The starting design is a nanobody modelled against the PRC barrel domain of ribosome maturation factor RimM from Methylobacterium nodulans. It lies across several of the target's strands and the adjoining loops, using all three CDRs and part of its framework. All structures and outcomes described here are computational predictions, and none comes from an experiment.

Target sequence: DEDEFFSADLIGLAVVDAAGTRLGTIRAVPNYGGGDLLEIEPTGGGAAALLPFTRAFVPKVDIAAREVTIDPPDDL

Starting nanobody: QLQLVESGGGLVQAGGSMRLSCAASGTISSYTVGWHRQAPGKQRELVAKIFLESTSYDDSVKGRFTISRDNTKNTVYLQMNSLKVEDTAVYYCAARNLVGGDSLYWGQGTQVTVSS

Computed backbone of the complex, before any changes:
């Protein structure tokens, strides 16, 4: 199976990191011409964060568990 | 154009503590922010990074250093405890956002010197 997901399936899912830290919830999956982004509403509030929806930055999507796991970029 | 200014470095005795600040000229809440360090004769290395509340650390500093952020001040901190002489380096703040043209910004660095 390909890892294809409709944006509606992603909205509302919890966002965690590899250590299990709850970071927020997917609020939207916008695309401004460079590919799909996850718009993440932070758990503590404040400005939403945007993360490219790629396998490198989002290695795991679990619709049944209502959770995505991210690996944030830091290619310095 | 985002500017980053590090502060808080200086001279400290081994076993001591120090807090570095990285003040940003604009909103950094959606950026990944990292602290790097470069000791004399060594390559620059990532020490810690933070994205939202997700943090990670180089093994050499785990348990001694804590990265944190205050989005109301657009500032990221590095709390350094139990400092060792080998922590002596210039510490740099970097911030990256892959969205909207992928931007990477560096500060000018702040010197941390740990004396025995």
């Amino acid at each position: 199976d390909e890892d294809e997901f409709f944006s509606a399936d992603l909205i509302g899912l919890a966002v965690v990191d590899a250590a299990g830290t709850r970071l927020g919830t997917i609020r939207a999956v916008p695309n401004y011409g460079g590919g799909d982004l996850l718009e993440i509403e932070p758990t503590g509030g404040g400005a939403a964060a945007l993360l490219p929806f790629t396998r490198a930055f989002v290695p795991k999507v679990d619709i049944a568990a209502r959770e995505v796991t991210i690996d944030p970029p830091d290619d310095l | 154009q985002l500017q980053l200014v590090e502060s808080g470095g200086g001279l400290v005795q081994a076993g001591g503590s120090m807090r570095l600040s990285c003040a940003a000229s604009g909103t950094i809440s959606s950026y990944t922010v990292g602290w790097h360090r470069q000791a004399p004769g060594k390559q620059r290395e990532l020490v810690a990074k933070i994205f939202l509340e997700s943090t990670s650390y180089d093994d050499s500093v785990k348990g001694r250093f804590t990265i944190s952020r205050d989005n109301t001040k657009n500032t990221v901190y590095l709390q350094m405890n139990s400092l060792k002489v080998e922590d002596t380096a210039v510490y740099y703040c970097a911030a990256r956002n892959l969205v909207g043209g992928d931007s990477l910004y560096w500060g000018q660095g702040t010197q941390v010197t740990v004396s025995s």

In the binder's CDR2, Phe51 and Leu52 cover a nonpolar surface formed by target Leu23, Pro42, Ala49, Ile70 and Pro72, while binder Ser54 hydrogen-bonds to target Asp17. In CDR3, Leu98 and Val99 gather around target Pro52. The target's acidic tail meets binder Lys49 and Arg96, and its last residue, Leu76, rests against binder His36, Leu104 and Trp106. Below, residues belong to the binder unless assigned to the target.

## Round 1: L104I

With L104I, the binder is expected to bind more tightly. Leu104 in CDR3 touches target Leu76, whereas isoleucine has no lasting contact, and Lys49 loses its hydrogen bond to the backbone of target Pro72. These contacts do not explain the gain. The variant becomes the parent, the design on which further replacements are made.

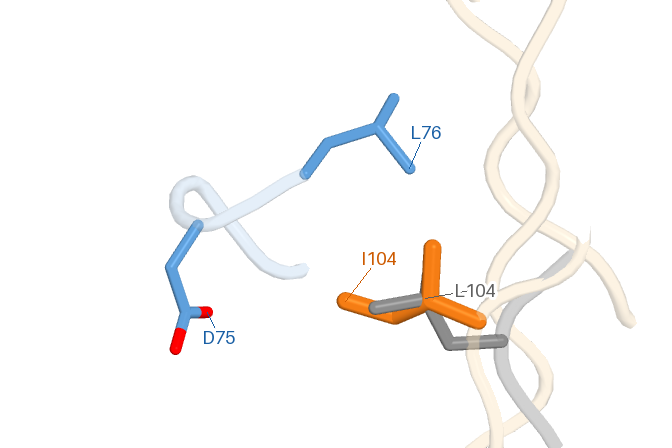
L104I, with the old side chain in gray, the new one in orange, and target Asp75 and Leu76 in blue. Throughout, dashed lines are the polar contacts of just the one model drawn; some don't hold up in repeat predictions, and the text doesn't count them.

## Round 2: S54H, A95Q, V99I

The predicted consequence of S54H, A95Q and V99I is greatly weakened binding. His54 gives up the hydrogen bond to target Asp17 and lies against target Pro72. Ile99 keeps target Leu50 but trades target Leu37 and Pro52 for Tyr32, while position 95 in CDR3 stays marginal. The lost hydrogen bond may matter, although no replacement is tested alone.

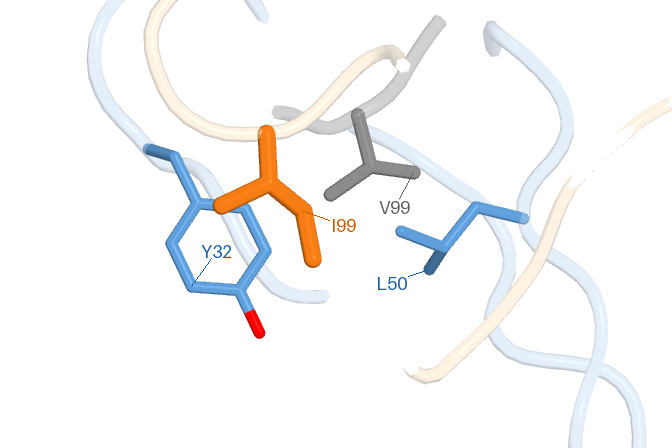
V99I near target Tyr32 and Leu50, with the old binder laid onto the new pose.

## Round 3: F51M, L52K, V99P

Modelled binding under F51M, L52K and V99P is severely impaired. All three parent residues lie on nonpolar target surface, and the variant cannot be placed reliably. Losing a ring, adding a charge and constraining the CDR3 backbone could each contribute.

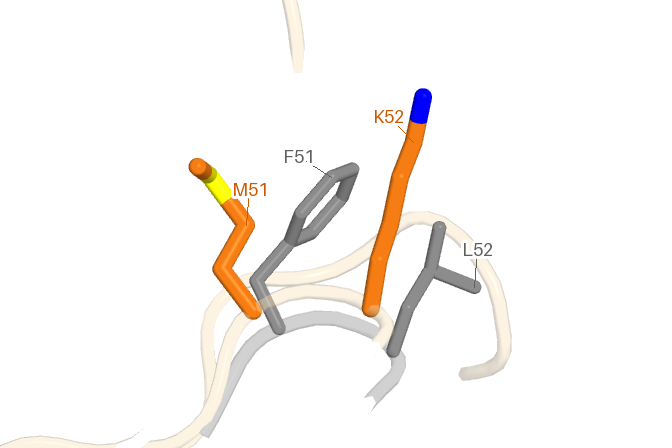
F51M and L52K, with the old binder superposed on the new pose.

## Round 4: L52Q, R96E

The L52Q and R96E variant is predicted to bind far less avidly than the parent. In the parent, Leu52 sits among target Leu23, Ile40, Pro42 and Ala49, and Arg96 forms a salt bridge with target Asp75. The variant has no dependable binding mode, plausibly because it offers an amide to a hydrophobic patch and a carboxylate to an acidic tail.

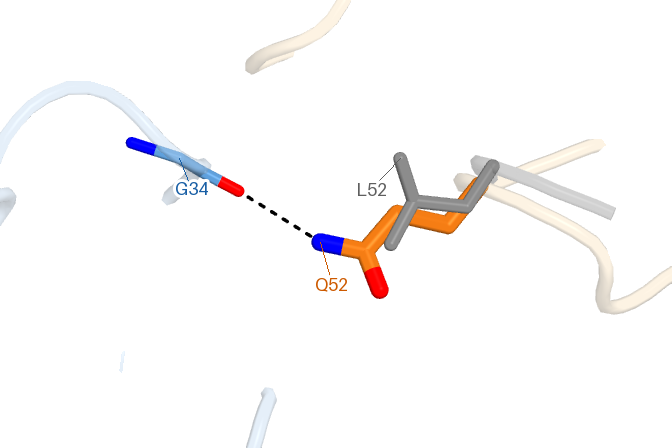
L52Q and target Gly34, with the old binder overlaid on the new pose.

## Round 5: S29I, F51P

With S29I and F51P, the binder is expected to bind much less tightly. Ser29 in CDR1 hydrogen-bonds to the backbone of target Ala48, and Phe51 contacts target Ala49, Leu51, Ile70 and Pro72. The replacements remove both a hydroxyl and an aromatic ring, and the resulting complex is too uncertain to interpret.

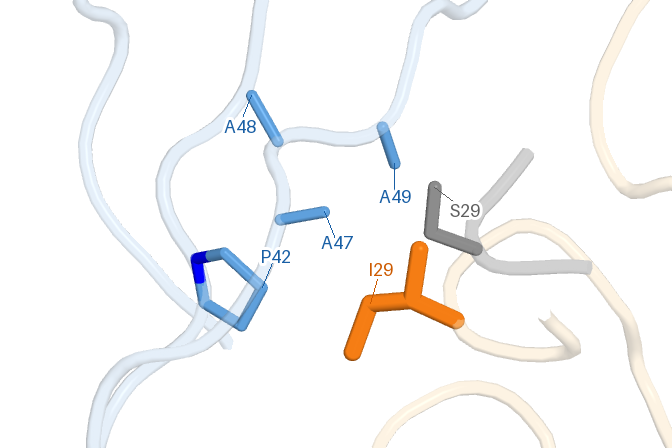
S29I beside target Pro42, Ala47, Ala48 and Ala49.

## Round 6: L52Y

The computed consequence of L52Y is much weaker binding. Tyrosine adds hydrogen bonds to the backbone of target Ala47 and Ala49 but leaves target Leu23 and Ile40, while Ser29 and Ser30 lose their own bonds to the target backbone. This lone replacement suggests that the patch suits leucine's size and shape, and that new polar contacts do not repay a poorer fit.

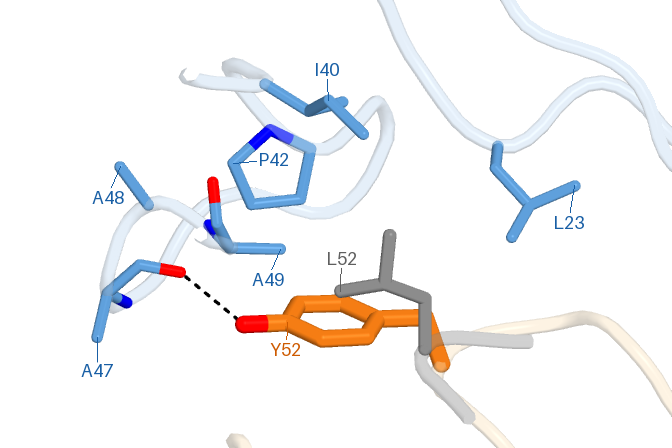
L52Y among target Leu23, Ile40, Pro42, Ala47 and Ala49.

## Round 7: L52G, R96K, I104V

Predicted binding under L52G, R96K and I104V is sharply impaired. Glycine removes the side chain covering the hydrophobic patch, lysine keeps the charge but not the guanidinium that pairs with target Asp75, and Ile104 has no stable contact to lose. No trustworthy pose emerges, so suspicion of the glycine rests on chemistry alone.

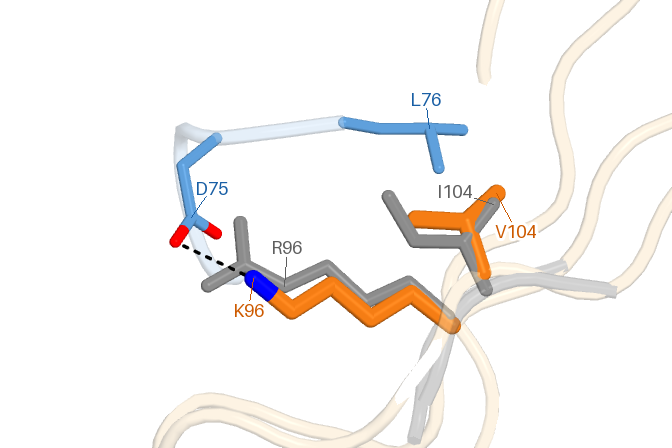
R96K and I104V near target Asp75 and Leu76, with the old binder laid onto the new pose.

## Round 8: K49T, L52W, E53F

The K49T, L52W and E53F variant is expected to bind far less avidly than the parent. Thr49 reaches target Leu76 but forfeits lysine's salt bridge to target Asp74. Trp52 still covers the patch, and Phe53 joins it on target Leu23 and Pro42, yet Phe51 leaves target Ile70 and Ser54 loses its bond to target Asp17. The added bulk may displace these neighbours.

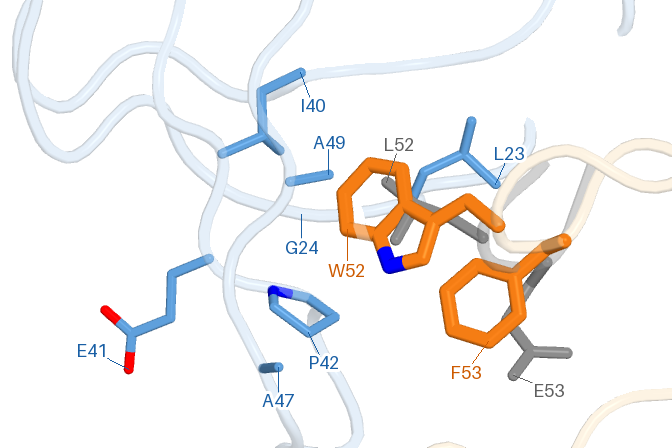
L52W and E53F against target Leu23, Ile40, Glu41, Pro42 and Ala49.

## Round 9: L52W, R96V

With L52W and R96V, the binder is predicted to bind much less tightly. Tryptophan retains leucine's partners, but Ser29 and Ser30 lose their hydrogen bonds to the target backbone, as they do with Tyr52. Val96 touches target Asp74 and Leu76 in place of the salt bridge to target Asp75. Either crowding or the lost charge could be responsible.

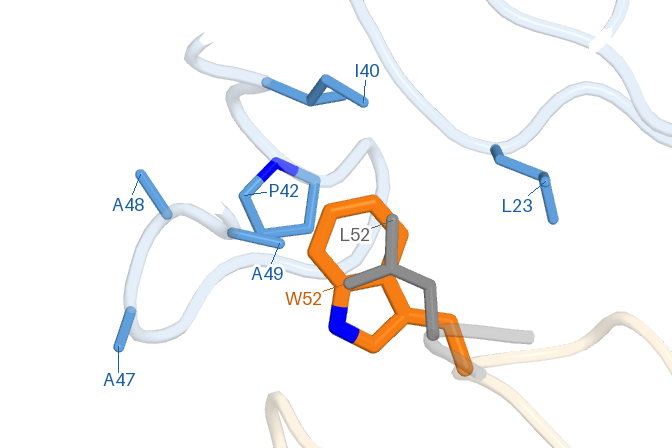
L52W among target Leu23, Ile40, Pro42 and Ala49.

## Round 10: L98V, G101P, I104L

The modelled consequence of L98V, G101P and I104L, all in CDR3, is strengthened binding. Val98 keeps target Pro73, Pro101 has no persistent contact, and the restored Leu104 only grazes target Leu76. Elsewhere, Thr32 and Leu46 now meet target Leu76, and Lys49 gains a hydrogen bond to the backbone of target Asp74. A reshaped or stiffer loop may seat the target's tail better. All three replacements pass into the new parent.

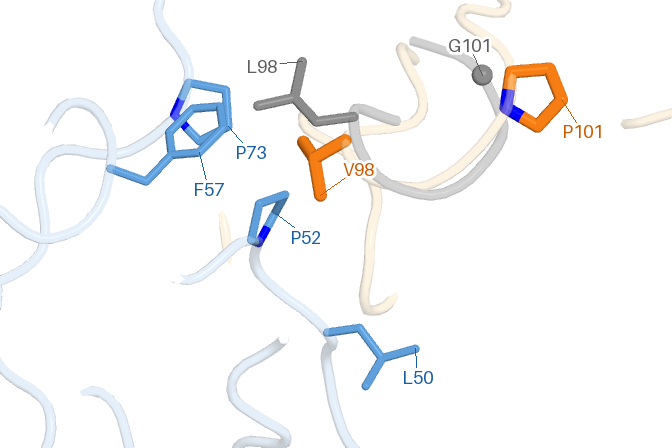
L98V and G101P with target Leu50, Pro52, Phe57 and Pro73.

## Round 11: S54R

Computed binding under S54R is severely impaired. Serine hydrogen-bonds to target Asp17 and nestles against target Leu23. Arginine instead forms salt bridges with target Asp71 and Asp74, and Phe51 loses target Leu51, Ile70 and Pro73. Complementary charge apparently cannot make up for a small polar side chain and the packing beside it.

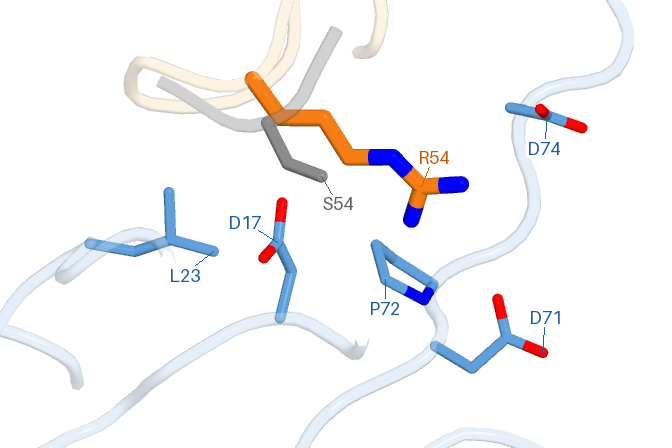
S54R with target Asp17, Leu23, Asp71 and Asp74.

## Round 12: T55A, G100N

The T55A and G100N variant is predicted to bind more avidly than the parent. Neither position 55 in CDR2 nor position 100 in CDR3 holds a consistent target contact before or after, and Val99 loses target Pro52. The contacts leave the improvement unexplained. Both replacements are carried forward.

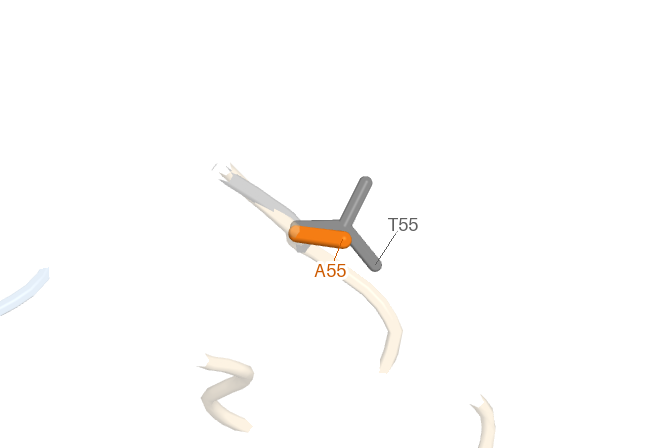
T55A in close-up.

## Round 13: L52Q, S54Y

With L52Q and S54Y, the binder is expected to bind far less tightly. The pair makes the hydrophobic anchor polar and puts a large ring where serine meets target Asp17. Both plausibly disrupt CDR2 packing, but the variant's position on the target is unresolved.

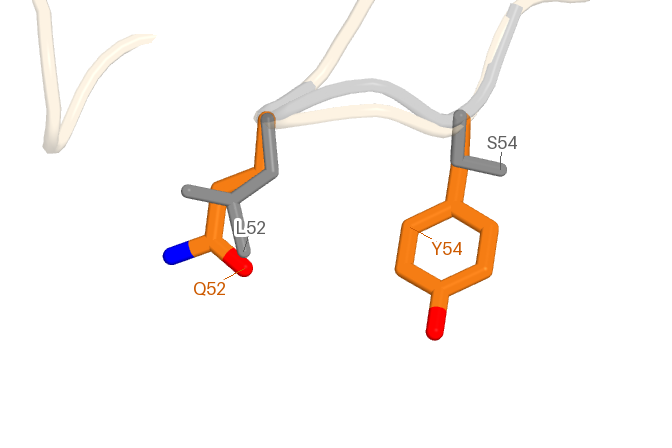
S54Y and L52Q, with the old binder superposed on the new pose.

## Round 14: F51I, A95W, V99F

The predicted consequence of F51I, A95W and V99F is greatly weakened binding. Ile51 loses the ring's contacts with target Leu51 and Ile70, Trp95 finds no regular partner, and Phe99 moves from target Leu50 to target Tyr32. The binder shifts, pairing its CDR1 backbone with that of target Leu50, which apparently does not compensate.

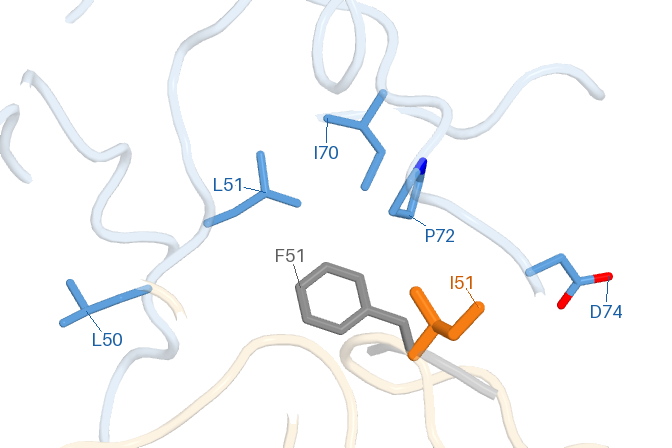
F51I near target Leu51, Ile70, Pro72 and Asp74.

## Round 15: T27E

Modelled binding under T27E is essentially preserved. Thr27 in CDR1 only brushes target Ala47, whereas glutamate rests on it and Ser29 ceases to. This looks like an even exchange at the rim, and the parent is retained.

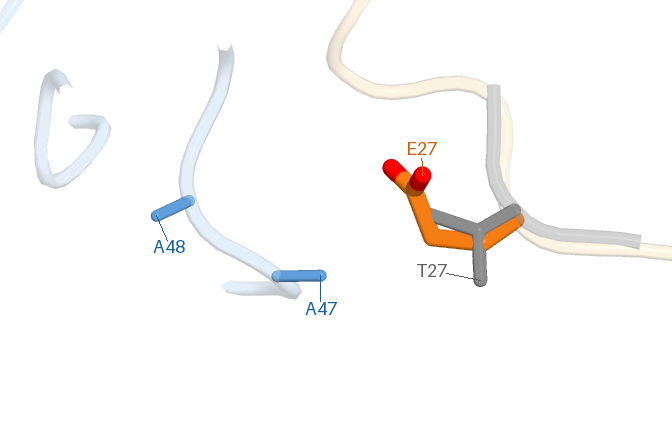
T27E beside target Ala47 and Ala48.

## Round 16: S29W, S30N

The S29W and S30N variant is expected to bind much less avidly than the parent. Both positions keep their hydrogen bonds, to the backbone of target Ala47 and Leu50 respectively. However, Trp29 reaches target Pro42, Leu52 loses target Pro42 and Leu23, and Lys49 loses its bond to the backbone of target Asp74. The indole may be competing with Leu52 for space.

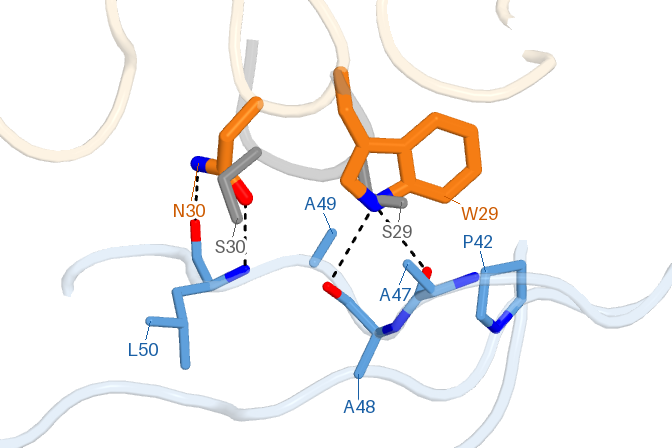
S29W and S30N with target Pro42, Ala47 and Leu50.

## Round 17: T32V, N100R, S103D

With T32V, N100R and S103D, the binder is predicted to bind about as tightly. In CDR1, Val32 keeps threonine's contact with target Leu76 and adds target Pro73. The new CDR3 charges make no sustained contact, which may be why they are tolerated. The parent stands.

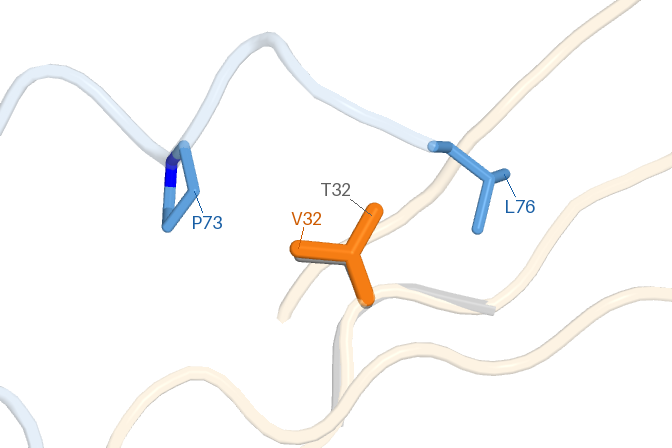
T32V beside target Pro73 and Leu76.

## Round 18: T32V, E53D, N100R

The computed consequence of T32V, E53D and N100R is roughly unchanged binding. Val32 again adds target Pro73, and Arg100 remains without a partner. Asp53, like the glutamate it replaces, only skims target Thr21 and Leu23. None of these replacements is kept.

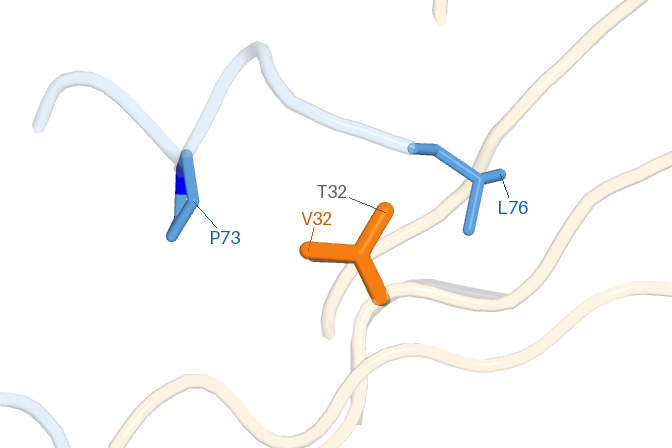
T32V with target Pro73 and Leu76.

## The final design and the target's preferences

The best design is that of round 12, which is predicted to bind far better than the start. It differs by T55A, L98V, G100N and G101P, position 104 having returned to leucine.

Final nanobody: QLQLVESGGGLVQAGGSMRLSCAASGTISSYTVGWHRQAPGKQRELVAKIFLESASYDDSVKGRFTISRDNTKNTVYLQMNSLKVEDTAVYYCAARNVVNPDSLYWGQGTQVTVSS

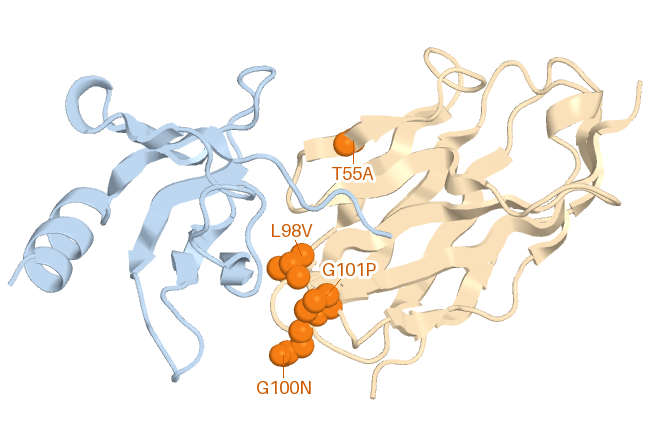
The final complex, with the target in pale blue, the binder in pale orange, and side chains that differ from the start as orange spheres.

The predictions favor a closely fitted CDR2. They call for a medium-sized aliphatic Leu52 on target Leu23, Ile40, Pro42 and Ala49, and a small hydrogen-bonding Ser54 at target Asp17, both supported by single replacements. Combined replacements suggest, less firmly, an aromatic Phe51 on target Leu51, Ile70 and Pro72, small serines at 29 and 30 along the target backbone, and a compact Val99 on target Leu50. At the target's tail, the favored arrangement sets positive Lys49 and Arg96 by target Asp74 and Asp75, with Thr32, His36, Leu46 and Ala94 surrounding target Leu76.

The predictions disfavor aromatic, polar or absent side chains at 52, bulk at 54, and new contacts made at the expense of existing CDR2 packing. The modelled gains come with modest changes at peripheral positions, mostly in CDR3, that leave this core in place.